Interviewer: What is the target?

Designer: An HPt domain-containing protein from Oceanospirillales, possibly just one domain of it. The binding site is mostly helical, with a hydrophobic patch bordered by polar and charged side chains.

Interviewer: The target sequence is: MLNMEMLRDFFGDEGEIREVLAQFVETTDSDIQQLEQAIEERDIGQIAELAHRIKGASQVIGAADLVRAVGELEADARTHDDHCFDELYAALAETYRHVSEEIQSL

The starting binder, a nanobody numbered sequentially along its chain, is: EVQLVESGGGLVQPGGSLRLSCVGSGRALIDSYNGWYRQAPGQEPEFLARISSSGSTRYADSVKGRFTISRDLAKSTVYLQMDYLKPEDTAVYYCNAADIDSMVLAWGQGTQVTVSS

The two are predicted to dock like this:
Amino acid sequence: MLNMEMLRDFFGDEGEIREVLAQFVETTDSDIQQLEQAIEERDIGQIAELAHRIKGASQVIGAADLVRAVGELEADARTHDDHCFDELYAALAETYRHVSEEIQSL
Amino acid sequence: EVQLVESGGGLVQPGGSLRLSCVGSGRALIDSYNGWYRQAPGQEPEFLARISSSGSTRYADSVKGRFTISRDLAKSTVYLQMDYLKPEDTAVYYCNAADIDSMVLAWGQGTQVTVSS
Repeated sequence: MLNMEMLRDFFGDEGEIREVLAQFVETTDSDIQQLEQAIEERDIGQIAELAHRIKGASQVIGAADLVRAVGELEADARTHDDHCFDELYAALAETYRHVSEEIQSL
Repeated sequence: EVQLVESGGGLVQPGGSLRLSCVGSGRALIDSYNGWYRQAPGQEPEFLARISSSGSTRYADSVKGRFTISRDLAKSTVYLQMDYLKPEDTAVYYCNAADIDSMVLAWGQGTQVTVSS
């Protein structure tokens, strides 16, 4: 789930890696909570914005599964078709739980 | 919100050069690590180069001697100078930023580079 080779290539410093991963969890915990609220309110603009922010952060830390899950939600929010927010959020939240557990085990 | 926008991609012949630019908004480049990655269809992003918050650089072995990363903080811009381009360098090129202290983690939208006759 985490790409440690990518993190070492980019940061080089294990202390910096731990700090950036801690920042990721703190920010993403908050963004996931706000995303759930935005879905409940059917605020499509906020859903797209939050999904984009989570996707960008996930790319920086090399969490490929998370990038895919949140990218599907972002793409869905930007379409004019019927939305699948509940299903896509559930998949994202499950993926994030696994990534967060992996970070805590480091 | 921090945003990064890449530009400078395009079509170039083998042996040619391109200079990519990555313009940051907000606090994206202040005290940041900045990097360049590329991604070919169906592959994971490949690390190319980064410049640390202190200005030190690292390069992937595949691009050492051909690519140079630099940064102009006054213009909020990170550059990737690419020389002696090969068809294998064809990809979408992304810049990123990471600043632990201000909680900035950002990835750009990408710019296409195509190296072909």

How do they meet?

Designer: Every structure and outcome here is computed, not measured. The binder's CDR1, CDR2 and framework gather around target D9, F10 and F11, while CDR3 reaches across target V20, Q23, F24, A57 and V60.

Interviewer: What does M103Y, in CDR3, do?

Designer: It is predicted to leave binding about the same, so the starting design remains the incumbent, the best so far. Methionine touches target Q23, E26 and T27, with a backbone hydrogen bond to Q23. Tyrosine instead bonds to the backbone of target F24 and rests against T27, A57 and V60. The pose shifts, apparently trading one set of contacts for another.

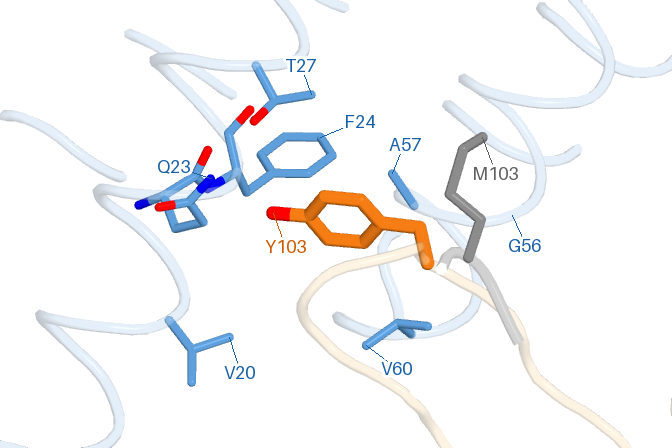
M103Y near target F24, T27, A57 and V60, with the old binder overlaid on the new pose, the old side chain gray, the new orange and target residues blue. Here and below, any dashes link polar atoms that lie close in one sampled model; the text goes by what most predictions agree on, which may be fewer bonds.

Interviewer: And A98L/I100H/V104W, all in CDR3?

Designer: This variant is predicted to strengthen binding and becomes the incumbent. Where alanine meets only target F11, leucine reaches F10, F11 and V60. Position 100 exchanges target E16 and E19 for F11 and keeps V20, while W104 only grazes V60. Binder M103 also gains target F24 and A57. Fuller hydrophobic coverage may explain the gain, but no single change can take the credit.

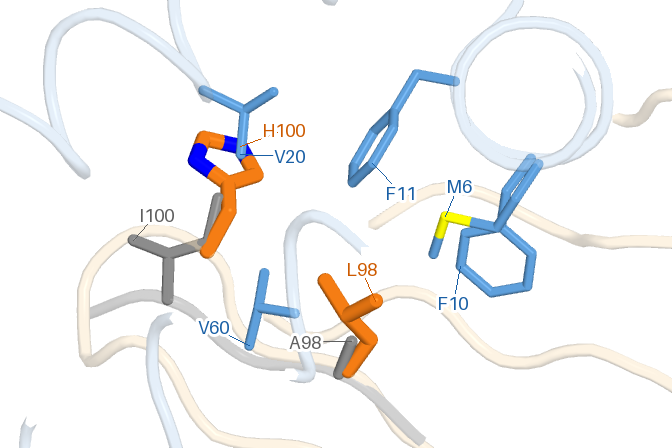
I100H and A98L near target F10, F11, V20 and V60, with the old binder overlaid on the new pose.

Interviewer: What about D101G in the same loop?

Designer: Predicted binding holds steady, and D101 stays. Aspartate only brushes target Q23, whereas glycine hydrogen-bonds to it through the backbone. The acidic side chain seems to contribute little.

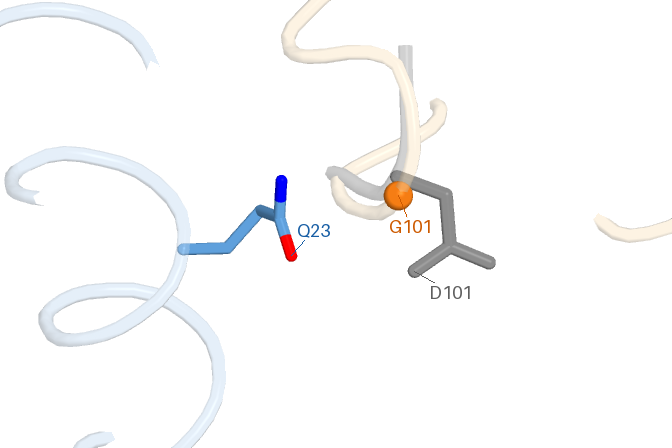
D101G beside target Q23.

Interviewer: What happens with R50I, in CDR2?

Designer: It is predicted to weaken binding sharply and is dropped. Arginine lies against target F10, hydrogen-bonds to the backbone of F10 and F11, and forms a salt bridge with E16. Isoleucine keeps only the F10 packing, and binder F47 loses its own contact with F10. The likely cost is the missing charged tip, which a hydrocarbon cannot replace.

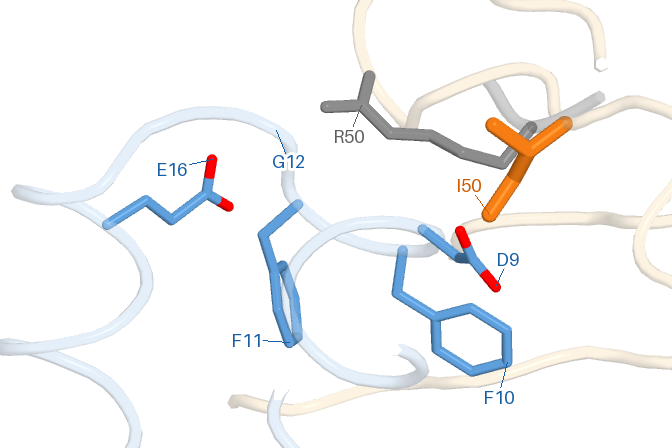
R50I near target F10, F11 and E16.

Interviewer: Back in CDR3, how does L98V fare?

Designer: The change is predicted to stabilize the complex, giving a new incumbent. Valine meets the same target residues as leucine, F10, F11 and V60, and binder L105 picks up V60. Perhaps the shorter side chain lets the loop settle more snugly.

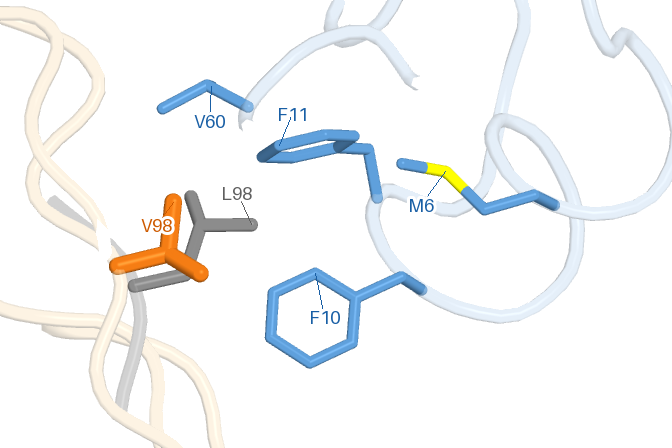
L98V among target F10, F11 and V60.

Interviewer: And Y33S/R58F/V98T, one change in each CDR?

Designer: Together they are predicted to destabilize the complex severely, so none is kept. In the incumbent, Y33 covers target F10 and F11 and hydrogen-bonds to E16, R58 bonds to the backbone of target R8 and D9, and V98 sits against the hydrophobic patch. The variant has no reliable pose, so its contacts are unknown. Losing a ring, losing arginine's hydrogen bonds or adding a hydroxyl at the patch could each matter.

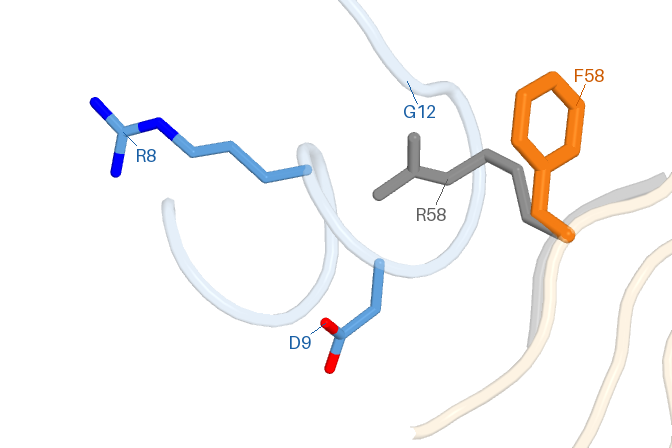
R58F near target R8, D9 and G12, with the variant overlaid on the earlier design's pose.

Interviewer: What does N34S do in CDR1?

Designer: It makes no real difference to predicted binding, and the incumbent stands. Both asparagine and serine only skim target F10, so there is probably little to gain or lose.

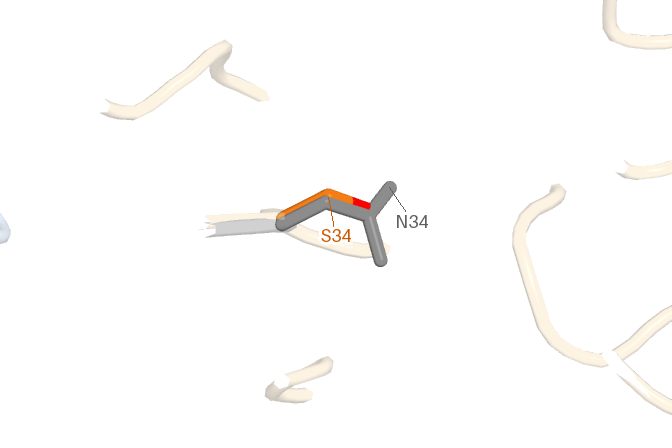
N34S, with no target residue close enough to draw.

Interviewer: How about L105Y, in CDR3?

Designer: That is predicted to weaken binding, so leucine stays. Both side chains touch target Q59 and V60, but with tyrosine, binder H100 loses target F11. The larger ring may nudge the loop out of place.

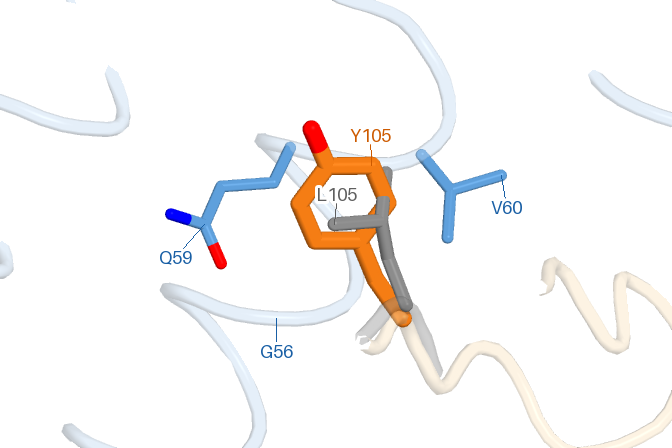
L105Y beside target G56, Q59 and V60.

Interviewer: And D101E?

Designer: The complex is predicted to be about as stable as before, and the change is not adopted. In this incumbent, aspartate already bonds to target Q23 through its backbone, and glutamate does likewise. As with glycine, the side chain appears secondary.

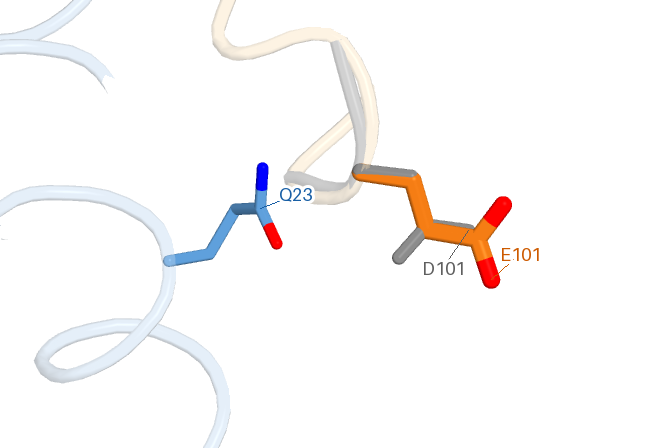
D101E beside target Q23.

Interviewer: What comes of Y33F on its own?

Designer: Predicted binding is essentially unchanged, and tyrosine is retained. Phenylalanine gives up the hydrogen bond to target E16 but still touches it, along with F10 and F11. That suggests the hydroxyl is dispensable while the ring packing remains.

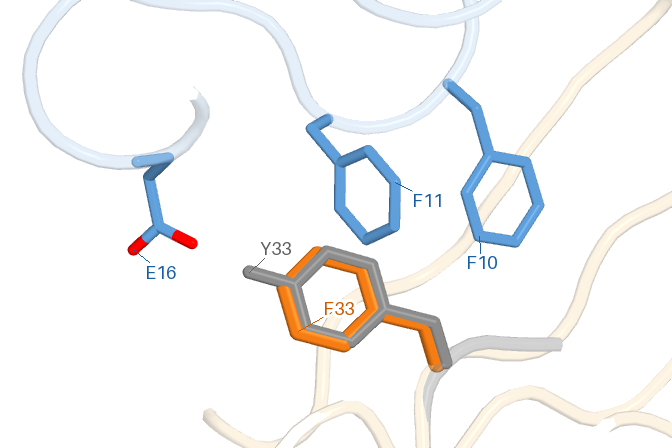
Y33F against target F10, F11 and E16.

Interviewer: What about R50L?

Designer: It is predicted to destabilize the complex greatly and is discarded. No dependable pose emerges. Like isoleucine, leucine can neither donate side-chain hydrogen bonds to the backbone of target F10 and F11 nor pair with E16, so both results point to arginine's polar contacts.

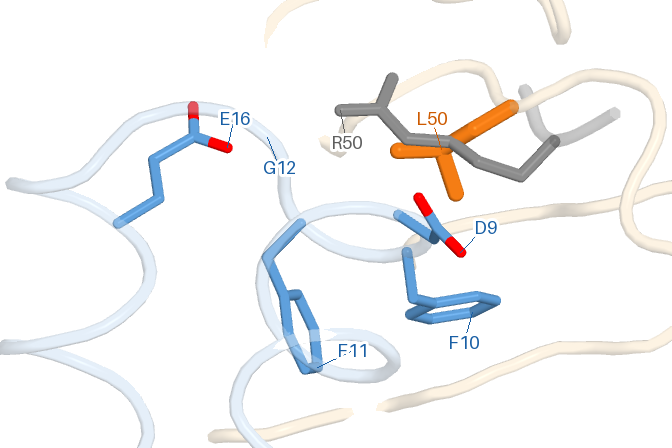
R50L near target F10, F11 and E16.

Interviewer: And H100T, in CDR3?

Designer: Threonine is predicted to strengthen binding, and this variant takes over as incumbent. It touches target F11 and V20 just as histidine does, while binder V98 loses F11. The contacts don't explain the gain.

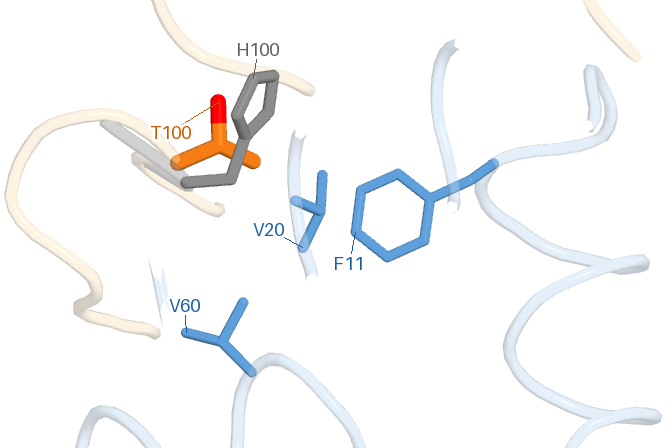
H100T near target F11, V20 and V60.

Interviewer: What does S54G do in CDR2?

Designer: Predicted binding stays level, so serine remains. Neither residue makes a lasting contact with the target.

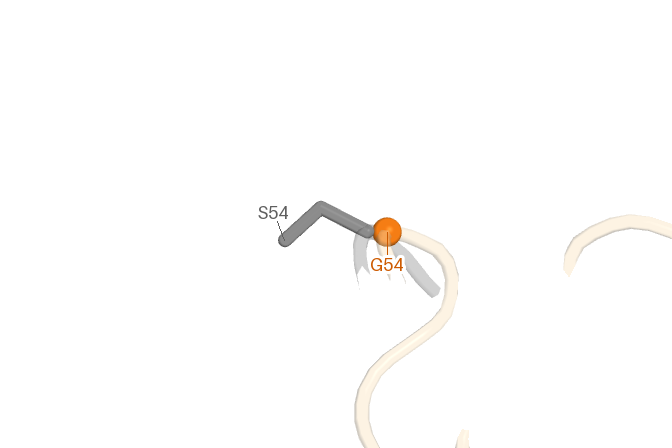
S54G, with no target residue close enough to draw.

Interviewer: How does T100I/D101E/L105V compare?

Designer: It is predicted to bind about as well as the incumbent, which stays. Isoleucine keeps target F11 and V20, glutamate keeps the backbone bond to Q23, and valine touches Q59 as well as V60. Binder M103 adds target V20. The main contacts survive, though opposing effects could be hidden in the combination.

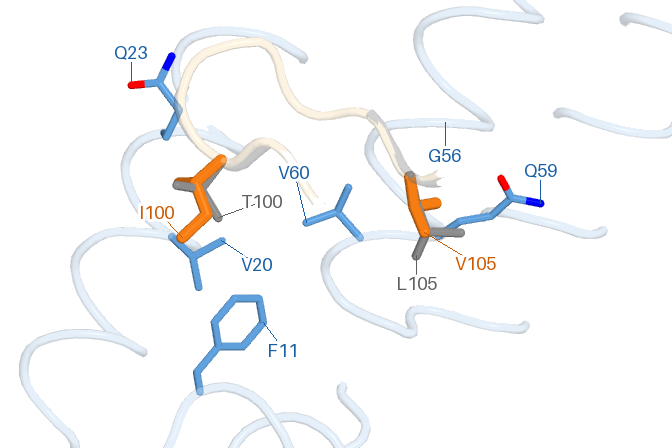
T100I and L105V near target F11, V20, Q59 and V60.

Interviewer: And L29I/V98A/T100V?

Designer: This combination is predicted to weaken binding and is set aside. Position 29, in CDR1, has no persistent target contact either way. Valine at 100 keeps target F11 and V20 and adds Q23, while alanine at 98 keeps F10 but loses V60. That lost packing is a plausible cause, though the variant doesn't isolate it.

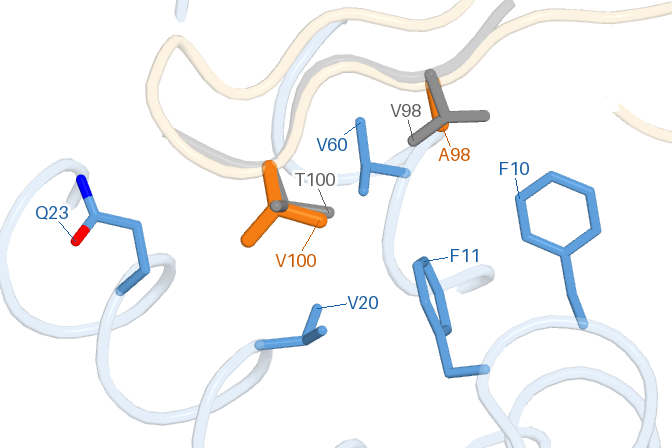
T100V and V98A near target F10, F11, V20, Q23 and V60.

Interviewer: What about N34L?

Designer: No appreciable shift in binding is predicted, and asparagine stays. Neither side chain holds a contact with the target here, which fits the neutral result with serine.

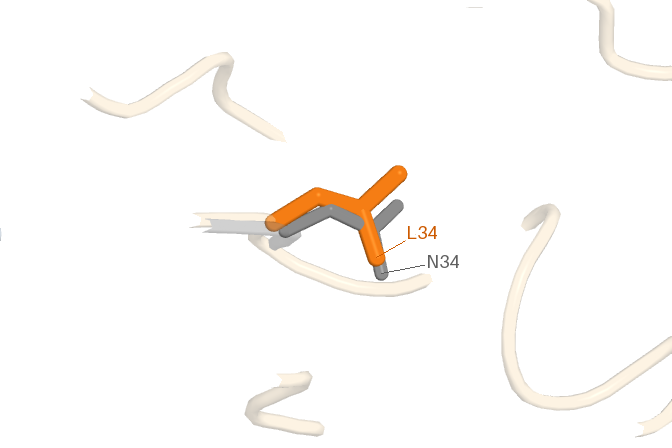
N34L, with no target residue close enough to draw.

Interviewer: Which design is best overall?

Designer: The one carrying A98V/I100T/V104W relative to the start. It is predicted to bind far more strongly than the starting design, with a confidently modelled interface.

Its sequence is: EVQLVESGGGLVQPGGSLRLSCVGSGRALIDSYNGWYRQAPGQEPEFLARISSSGSTRYADSVKGRFTISRDLAKSTVYLQMDYLKPEDTAVYYCNAVDTDSMWLAWGQGTQVTVSS

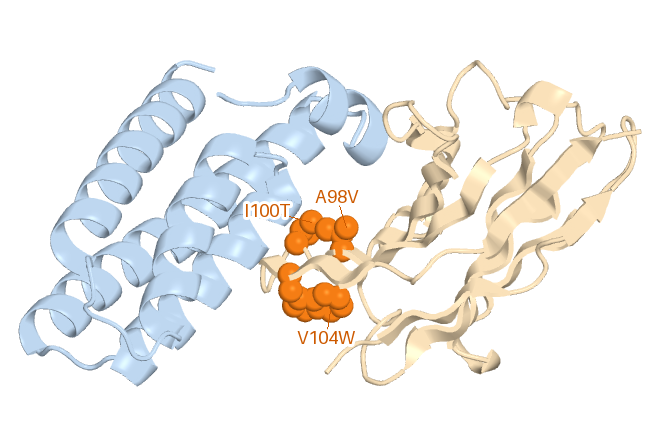
The whole final complex, with the target pale blue, the binder pale orange and side chains that differ from the start as orange spheres.

Interviewer: So what does this target want from a binder?

Designer: The predictions favor a hydrophobic surface around target F10 and F11, secured by polar contacts at its edge. Binder Y33, Y37, F47 and N96 surround F10, and either tyrosine or phenylalanine serves at 33. The clearest preference is for arginine at binder 50, bonding to the target backbone and pairing with E16. Binder R58 also grips the backbone, at target R8 and D9, but its worth is never tested alone.

In CDR3, the predictions favor compact side chains: valine over leucine at 98, against target F10 and V60; threonine over histidine at 100, against F11 and V20; and leucine over tyrosine at 105, against V60. Binder M103 spans target Q23, F24, A57 and V60 and makes a backbone hydrogen bond with A57. Position 101 works through its backbone, and the changes tried at 34 and 54 matter little.

They argue against aliphatic replacements at 50 and a bulky ring at 105. Less certainly, since these changes come only in combinations, they discourage shrinking 98 to alanine or making Y33S/R58F/V98T together.